Q: The target is a UPF0033 domain-containing protein from an unclassified Asticcacaulis, possibly just one domain of it, and the binder is an antibody Fv.

Target: MKPILSTTDLTPPGEFTVVDARGHRCPVPTLILRRHMEAAQAGQGVILYANDPMAQIDVPHFCNQNNFVLVSSEAKDEMWIFTVARAMG

Starting design: VH: QVQLVQSGAEVKKPGSSVKVSCKASGYTFTDYLINWVRQAPGQGLEWMGEILPIYDTTYYNEKFKAKATITADKSTSTAYMELSSLRSEDTAVYYCARPLDYYITAMAYWGQGTTVTVSS VL: DIQMTQSPSSLSASVGDRVTITCRASQDIDDFLNWYQQKPGKAPKLLIYYASSLQSGVPSRFSGSGSGTDFTFTISSLQPEDIATYFCQQNYSLSQTFGGGTKVEIK

Folding the sequences together gives this model.
């Protein structure tokens, strides 16, 4: 198991798991995101923290490629906060 | 064909500033990082920071955060690095470099380098 | 920052010799390790990325291996044109770092 891909968590329906990927360079933030999204059920997801400038391209592209919903993307204090959900069935 | 062409050599006095340019061609400038790397005479390579031009967002090596300012001009496909309050230890060759690909950030394309000499 | 310890700092070998350079990371960087060649007065040239993937146009005598913290770069049969300084570099963390370099010379 890669050290940066920590766990597969079961997230309750309607809840979002917070994942801190700051300090990592592309593609690591989306590898971590993918791991958690694989464990998510419909309507669940991830709130991802990243500070690699490329996350602004990488995360939306990842969502499009996997048919995940990018609920929001916010810039804060030289980082980005991405809210990503599985589509509701 | 990807090309990065840098501005010419500079000789500067201590306390002044210098702005090095890196003109990109052969690809979509806005979509790829531009890195800056320095090499002091007889020394190794140090990564200084980067810019993603489409969003004008930067990330700096902490060592250079007070020294360097990285910018980009999307209309001319040119990245810049300005060094302030120059000292003799800022004498180096400065390179711009672009990643191999969107997802492969190893630096595959390099400018020819710009020599900055700081002397009294 | 992730420190990259490269050894040896210099070496001298004969044409045809197998040359091995090592690079050690201060923490696990998976396979996010690249190798560059630099000749005097020239920009660095990317040879290997992801520890072992050979860049297009790079001769097959160059290779890399390793993951985690310990990495190896090999020239299987040293040629006169391989006189250069070689650098490892990690791009696992946002703050990228290079090894100190290995100067390779012909005896």
């Amino acid at each position: 198991m890669k050290p940066i891909l920590s766990t597969t968590d079961l997230t309750p329906p309607g809840e979002f798991t917070v994942v801190d990927a700051r300090g990592h360079r592309c593609p690591v933030p989306t590898l971590i995101l993918r791991r958690h999204m694989e464990a998510a059920q419909a309507g669940q997801g991830v709130i991802l923290y990243a500070n690699d400038p490329m996350a602004q391209i990488d995360v939306p592209h990842f969502c499009n490629q996997n048919n995940f919903v990018l609920v929001s993307s916010e810039a804060k204090d030289e980082m980005w906060i991405f809210t990503v959900a599985r589509a509701m069935g | 064909q990807v090309q990065l062409v840098q501005s010419g050599a500079e000789v500067k006095k201590p306390g002044s500033s210098v702005k090095v340019s890196c003109k990109a061609s052969g690809y979509t400038f806005t979509d790829y990082l531009i890195n800056w790397v320095r090499q002091a005479p007889g020394q190794g390579l140090e990564w200084m920071g980067e810019i993603l031009p489409i969003y004008d967002t930067t990330y700096y090596n902490e060592k250079f955060k007070a020294k360097a300012t990285i910018t980009a001009d999307k209309s001319t496909s040119t990245a810049y690095m300005e060094l302030s309050s120059l000292r003799s230890e800022d004498t180096a060759v400065y390179y711009c470099a672009r990643p191999l690909d969107y997802y492969i950030t190893a630096m595959a394309y390099w400018g020819q380098g710009t020599t900055v000499t700081v002397s009294s | 920052d992730i420190q990259m310890t490269q050894s040896p700092s210099s070496l001298s070998a004969s044409v045809g010799d197998r040359v091995t350079i090592t690079c050690r990371a201060s923490q696990d960087i998976d396979d996010f390790l690249n190798w560059y060649q630099q000749k005097p007065g020239k920009a660095p040239k990317l040879l290997i990325y992801y520890a072992s993937s050979l860049q297009s146009g790079v001769p097959s005598r160059f290779s890399g291996s390793g993951s985690g913290t310990d990495f190896t770069f090999t020239i299987s049969s040293l040629q006169p044109e391989d006189i250069a300084t070689y650098f490892c570099q990690q791009n696992y963390s946002l703050s990228q770092t290079f090894g100190g370099g290995t100067k390779v010379e012909i005896k």

How does this design sit on the target?

A: VL faces the target loop running from Gly23 to Pro27. VL Tyr92, Ser93 and Leu94 hydrogen-bond to that loop through their backbone, while VL Phe32 rests on Pro27 and Val28. The target's Arg25 also forms a salt bridge with VH Glu50. VH covers the helical stretch from Pro53 to His61, using VH Leu33, CDR-H2 and the tyrosines of CDR-H3.

Numbering is sequential along each chain, and residues without a VH or VL label belong to the target. All structures and effects on binding here are computed from a model's assessment of the interface, not measured.

Q: What happens in the first round, with VH Leu33 to Val?

A: The substitution is predicted to be neutral. Leucine in this CDR-H1 position lies against the target's Met54, and the shorter valine only grazes it. That much hydrophobic contact seems dispensable. The starting sequence remains the working design.

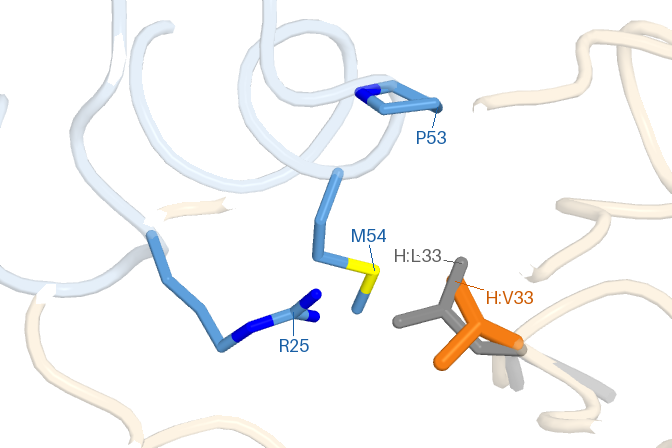
VH Leu33 to Val near Arg25, Pro53 and Met54, with the old side chain in gray, the new one in orange and target residues in blue. In every panel, a dashed line is a polar contact in that particular model; the text counts only contacts that most of the models share.

Q: And VL Asn91 to Ser?

A: This is expected to enhance affinity, and it enters the working design. Both residues make only marginal contact with Arg25, so the contacts do not explain the gain. A small, uncharged side chain may fit more comfortably within CDR-L3.

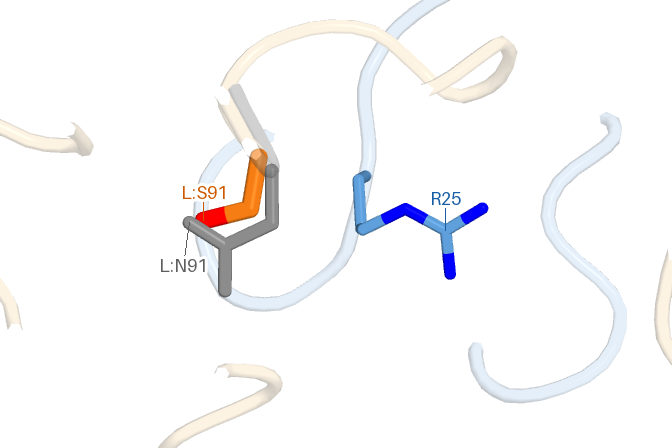
VL Asn91 to Ser, shown with the target's Arg25.

Q: What about VL Asp30 to Gln together with VL Leu94 to Thr?

A: The pair is predicted to be strongly deleterious and is dropped. No reliable binding arrangement emerges. VL Asp30, in CDR-L1, has no consistent target contact, whereas VL Leu94 nestles against Gly23, Asn51 and Asp52 and hydrogen-bonds through its backbone to Gly23 and Arg25. That makes the shorter, more polar threonine the likelier cause, though this round cannot separate the two.

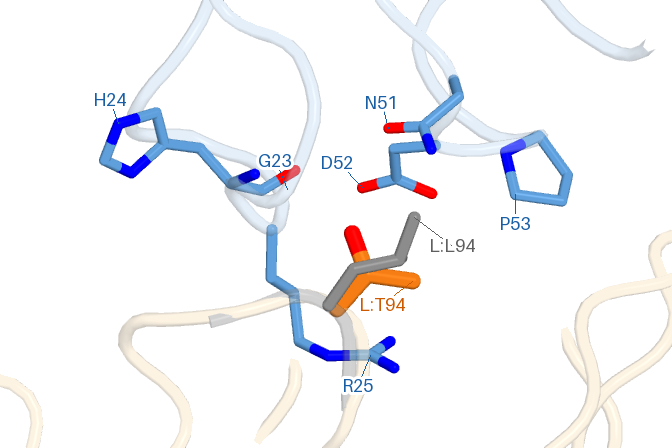
VL Leu94 to Thr among the target's Gly23, Arg25, Asn51 and Asp52.

Q: How does VH Thr105 to Ile fare?

A: It is expected to hurt badly, so threonine stays. In the working design this CDR-H3 residue sits against Arg25 and Cys26, but with isoleucine the model cannot place the antibody with confidence. Both side chains branch at the beta carbon, which suggests that the extra bulk or the missing hydroxyl is the problem.

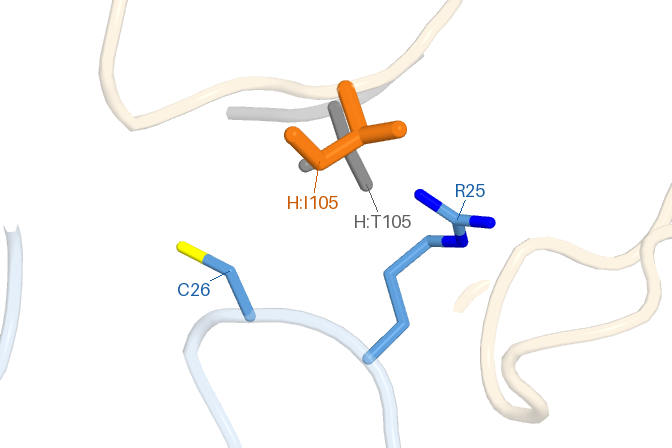
VH Thr105 to Ile beside the target's Arg25 and Cys26.

Q: What does VL Tyr92 to Phe do?

A: No appreciable change in affinity is predicted, and it is not adopted in this round. Phenylalanine covers His24 and Val28 as tyrosine does and keeps the main-chain hydrogen bond with Arg25. The ring and backbone appear to do the work without the hydroxyl.

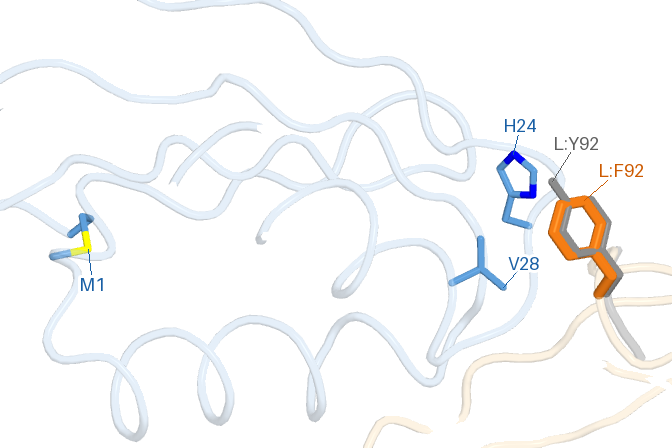
VL Tyr92 to Phe with the target's His24 and Val28.

Q: And VL Ser91 to Asp?

A: That is expected to reduce affinity sharply, and serine is retained. Serine just brushes Arg25, while the aspartate variant has no dependable pose. An acid near an arginine might look attractive, but a partly buried charge is costly unless it is well paired. Since the similarly sized asparagine is accommodated here, charge is the more plausible culprit.

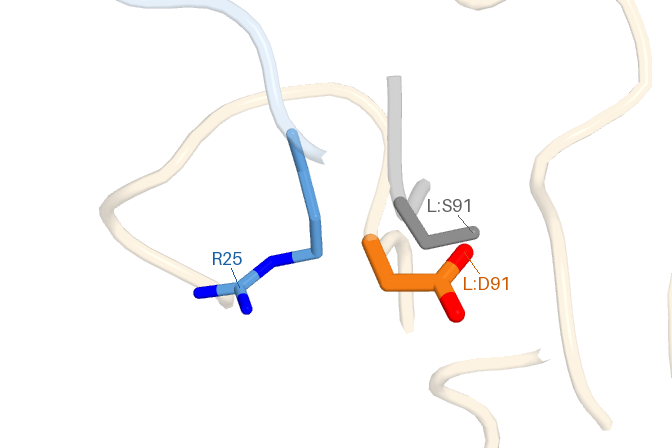
VL Ser91 to Asp next to the target's Arg25.

Q: What comes of VL Leu94 to Tyr combined with VL Gln96 to Trp?

A: Together they are predicted to be highly deleterious, and neither is kept. VL Leu94 fits between the Gly23 loop and Asn51 and Asp52, and VL Gln96 lies along Arg25. With both replaced, the model finds no convincing complex. Large rings could crowd this part of CDR-L3, but the blame cannot be assigned from this pair.

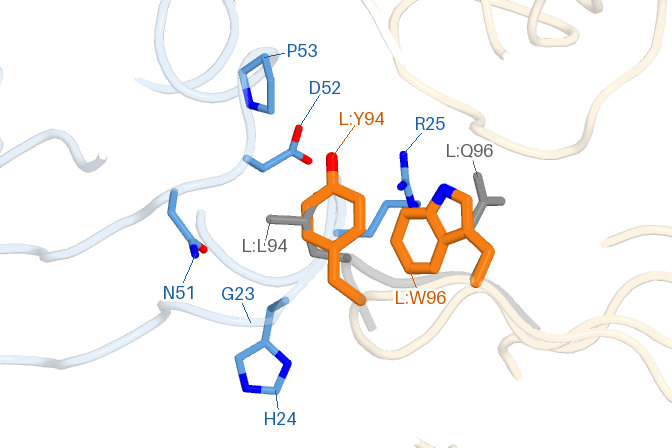
VL Leu94 to Tyr and VL Gln96 to Trp around Gly23, Arg25, Asn51 and Asp52.

Q: What about VL Asp30 to Gly?

A: The predicted effect is neutral, so the working design is unchanged. Neither residue engages the target consistently. Elsewhere, VH Tyr102 picks up contact with Asp58, to no evident benefit. Tolerance of glycine here adds to the suspicion that VL Thr94 caused the earlier loss, although glutamine is untested alone.

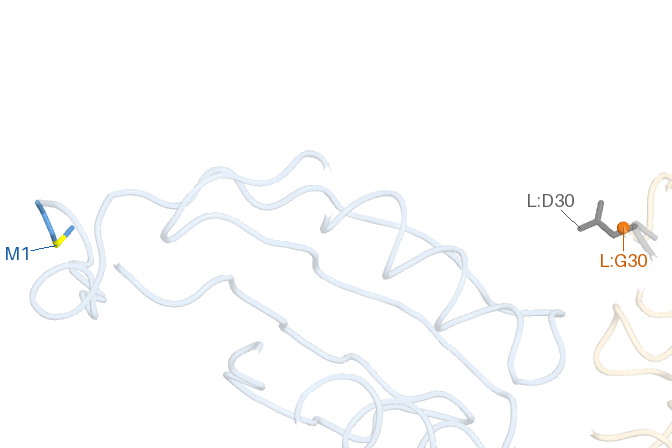
VL Asp30 to Gly, shown with the target's Met1.

Q: How does VL Leu94 to His turn out?

A: It is expected to hurt severely and is set aside. The antibody no longer has a well-defined position on the target, and this time a single substitution is responsible. A flat, polar ring probably cannot reproduce leucine's fit against Gly23, Asn51 and Asp52, and a poor fit could disturb the backbone hydrogen bonds to Gly23 and Arg25.

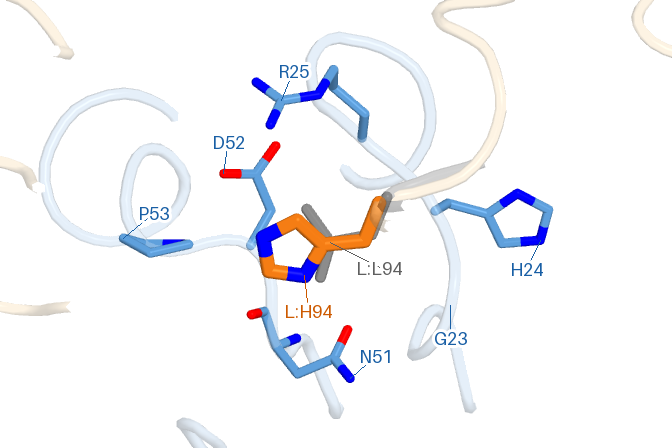
VL Leu94 to His near the target's Gly23, Arg25, Asn51 and Asp52.

Q: And VH Leu33 to Ile with VL Ser93 to Gly?

A: This combination is predicted to be deleterious and is not carried forward. Isoleucine maintains the contact with Met54. VL Ser93, however, hydrogen-bonds to Arg25 through its backbone, and glycine makes only faint contact with Gly23 and Arg25. Glycine has the same backbone groups, so its flexibility may let the loop shift, though a contribution from isoleucine cannot be excluded.

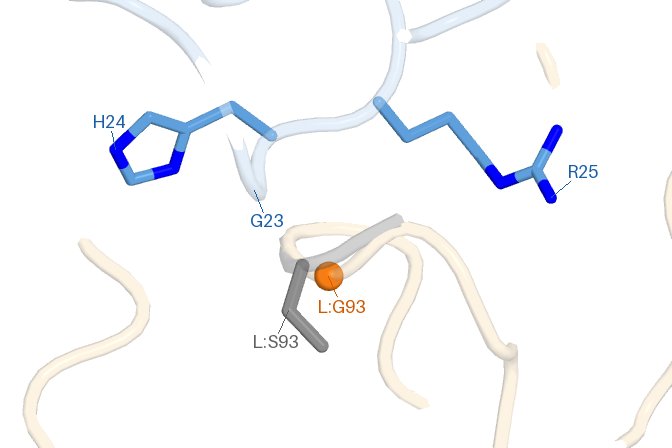
VL Ser93 to Gly alongside the target's Gly23, His24 and Arg25.

Q: What is the effect of VH Tyr55 to Ile?

A: A large reduction in affinity is expected, so it is rejected. The CDR-H2 tyrosine leans on Gln56, and the isoleucine variant yields no trustworthy pose. A branched, purely hydrophobic side chain may be a poor neighbor for the polar amide of that glutamine.

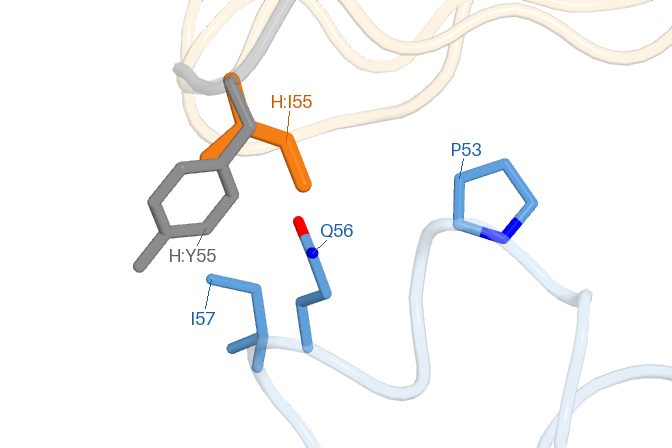
VH Tyr55 to Ile with the target's Pro53, Gln56 and Ile57.

Q: What about VH Leu33 to Thr together with VL Tyr92 to Phe?

A: The pair is predicted to be beneficial, and both join the working design. Threonine still contacts Met54, and phenylalanine preserves the interactions with His24, Val28 and Arg25. New contacts appear elsewhere: VH Tyr32 with Met54, VH Thr57 with Pro53, and VH Tyr102 with Asp58.

Because VL Phe92 alone is predicted to be neutral, threonine is the likelier contributor, perhaps letting VH settle closer, but it may depend on its partner. Smaller size is not a full explanation, given the result with valine.

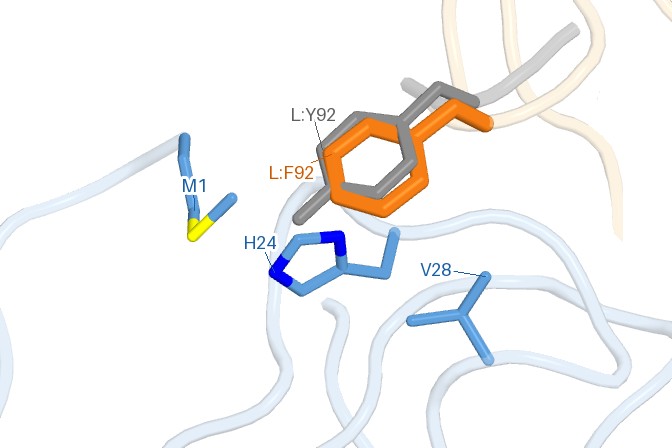
VL Tyr92 to Phe, drawn with the target's Met1, His24 and Val28.

Q: And VH Tyr55 to Ser?

A: Serine is expected to help, and the working design takes it on. Where tyrosine simply rests against Gln56, serine forms a hydrogen bond with it. Taken with the isoleucine result, this suggests that the position rewards a well-placed polar group more than hydrophobic bulk.

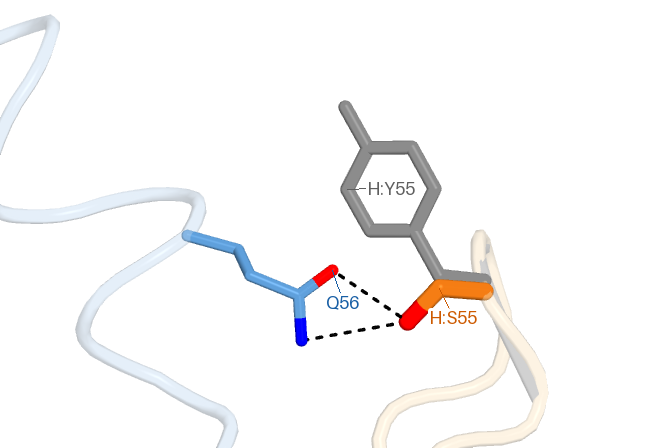
VH Tyr55 to Ser beside the target's Gln56.

Q: How does VH Thr57 to Val compare?

A: It is expected to reduce affinity, so threonine remains. This CDR-H2 threonine touches Pro53 and Trp80 and hydrogen-bonds to Gln56, while valine keeps only the Pro53 contact. The hydrogen bond from VH Tyr102 to Gln65 also disappears. Valine has nearly the same shape as threonine, so the hydroxyl is probably what matters.

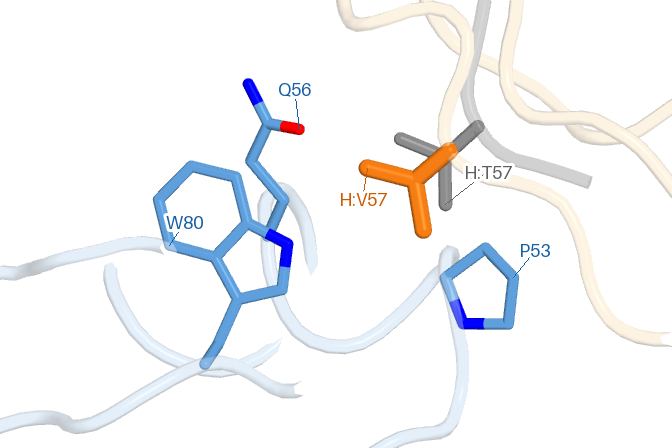
VH Thr57 to Val near the target's Pro53, Gln56 and Trp80.

Q: What follows from VH Leu52 to Asp plus VH Thr57 to Ser?

A: They are predicted to be very deleterious, and both are discarded. The model gives no credible placement for the variant. VH Leu52 lies over Pro53, Gln56 and Ile57, a largely hydrophobic patch where a charge would be hard to bury. Serine keeps threonine's hydroxyl but lacks its methyl group. Aspartate looks the more disruptive, though neither is tested alone.

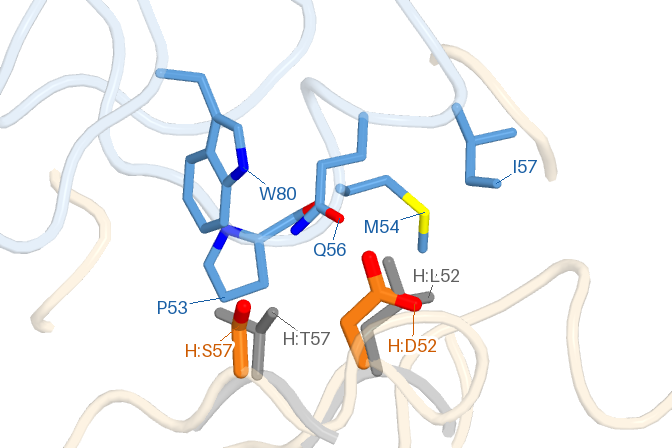
VH Leu52 to Asp and VH Thr57 to Ser with Pro53, Gln56, Ile57 and Trp80.

Q: What about VL Leu94 to Tyr by itself?

A: This is expected to hurt greatly, and leucine stays. Its close fit against Gly23, Arg25, Asn51 and Asp52 gives way to an uncertain pose, so tyrosine is damaging even without VL Trp96. Along with the histidine and threonine variants, this points to a site that prefers leucine's shape and nonpolar character.

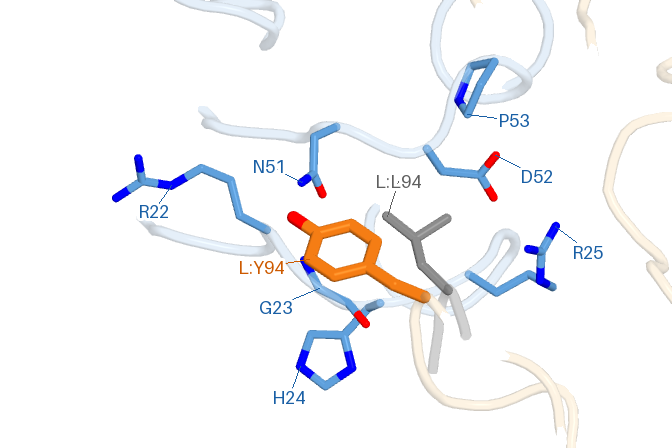
VL Leu94 to Tyr amid the target's Gly23, Arg25, Asn51 and Asp52.

Q: And VH Tyr102 to Leu?

A: A steep drop in affinity is predicted, so it is not adopted. The CDR-H3 tyrosine spans Met54, Ile57, Asp58 and His61 and hydrogen-bonds to Gln65. Leucine only skims those first residues and loses the hydrogen bond. This helical surface seems to need the breadth and reach of the tyrosine.

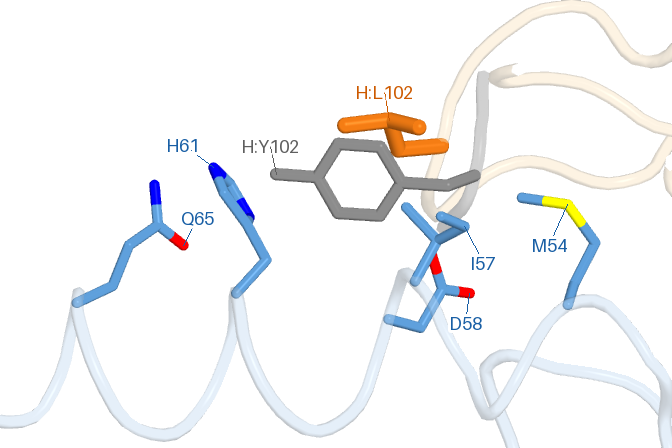
VH Tyr102 to Leu facing the target's Met54, Ile57, Asp58, His61 and Gln65.

Q: What does VL Tyr50 to Trp do?

A: It is predicted to be neutral, and the working design keeps tyrosine. Either ring in this CDR-L2 position rests on Pro27, a common pairing of aromatic residue and proline. With tryptophan, VL Leu94 loses its packing against Arg25, and the larger ring brings no net gain.

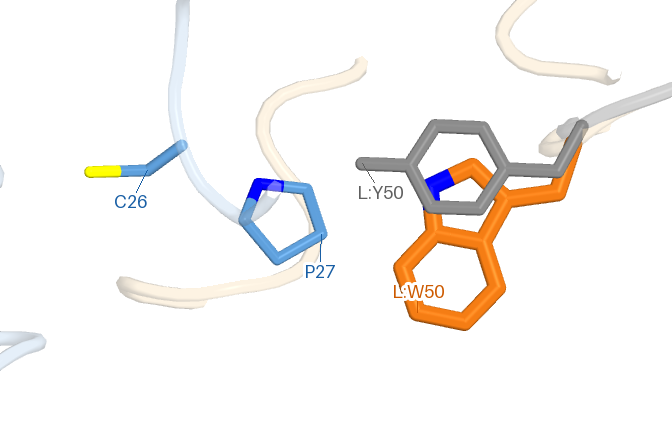
VL Tyr50 to Trp with the target's Cys26 and Pro27.

Q: Which design comes out best overall?

A: It is the working design carrying VH Leu33 to Thr, VH Tyr55 to Ser, VL Asn91 to Ser and VL Tyr92 to Phe. Its interface is modelled with confidence, and it is predicted to bind much better than the start.

Final design: VH: QVQLVQSGAEVKKPGSSVKVSCKASGYTFTDYTINWVRQAPGQGLEWMGEILPISDTTYYNEKFKAKATITADKSTSTAYMELSSLRSEDTAVYYCARPLDYYITAMAYWGQGTTVTVSS VL: DIQMTQSPSSLSASVGDRVTITCRASQDIDDFLNWYQQKPGKAPKLLIYYASSLQSGVPSRFSGSGSGTDFTFTISSLQPEDIATYFCQQSFSLSQTFGGGTKVEIK

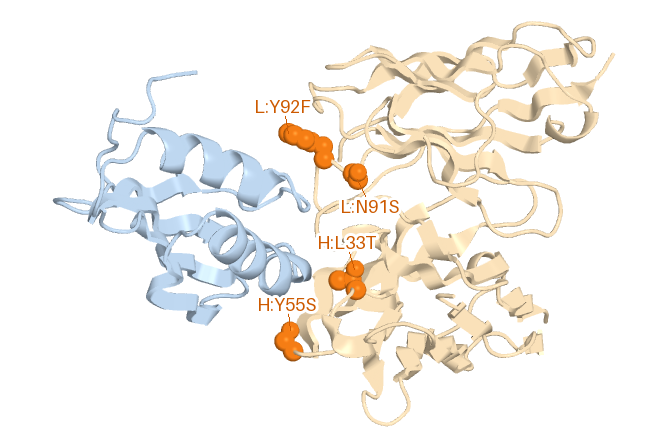
The whole final complex, with the target in pale blue, the binder in pale orange and side chains that differ from the start as orange spheres.

Q: What does this target want from a binder?

A: At the loop around Arg25, the predictions favor preserving the backbone hydrogen bonds of CDR-L3, with an aromatic ring at VL 92, serine at VL 93, leucine at VL 94 and a small, uncharged serine at VL 91. VH Thr105 belongs here too, hydrogen-bonding to the Cys26 backbone in the final model. Either tyrosine or tryptophan at VL 50 can cover Pro27. The VH Glu50 salt bridge to Arg25 persists, but its value is untested.

Along the helical stretch, they favor tyrosine at VH 102, leucine at VH 52, and hydroxyls facing Gln56 from VH Ser55 and VH Thr57. Threonine at VH 33 suits Met54, at least alongside VL Phe92.

They disfavor rings at VL 94, an acid at VL 91, leucine at VH 102, and branched hydrophobic replacements at VH 55, 57 and 105. Aspartate at VH 52, glycine at VL 93 and threonine at VL 94 also look risky, though that evidence comes only from paired substitutions.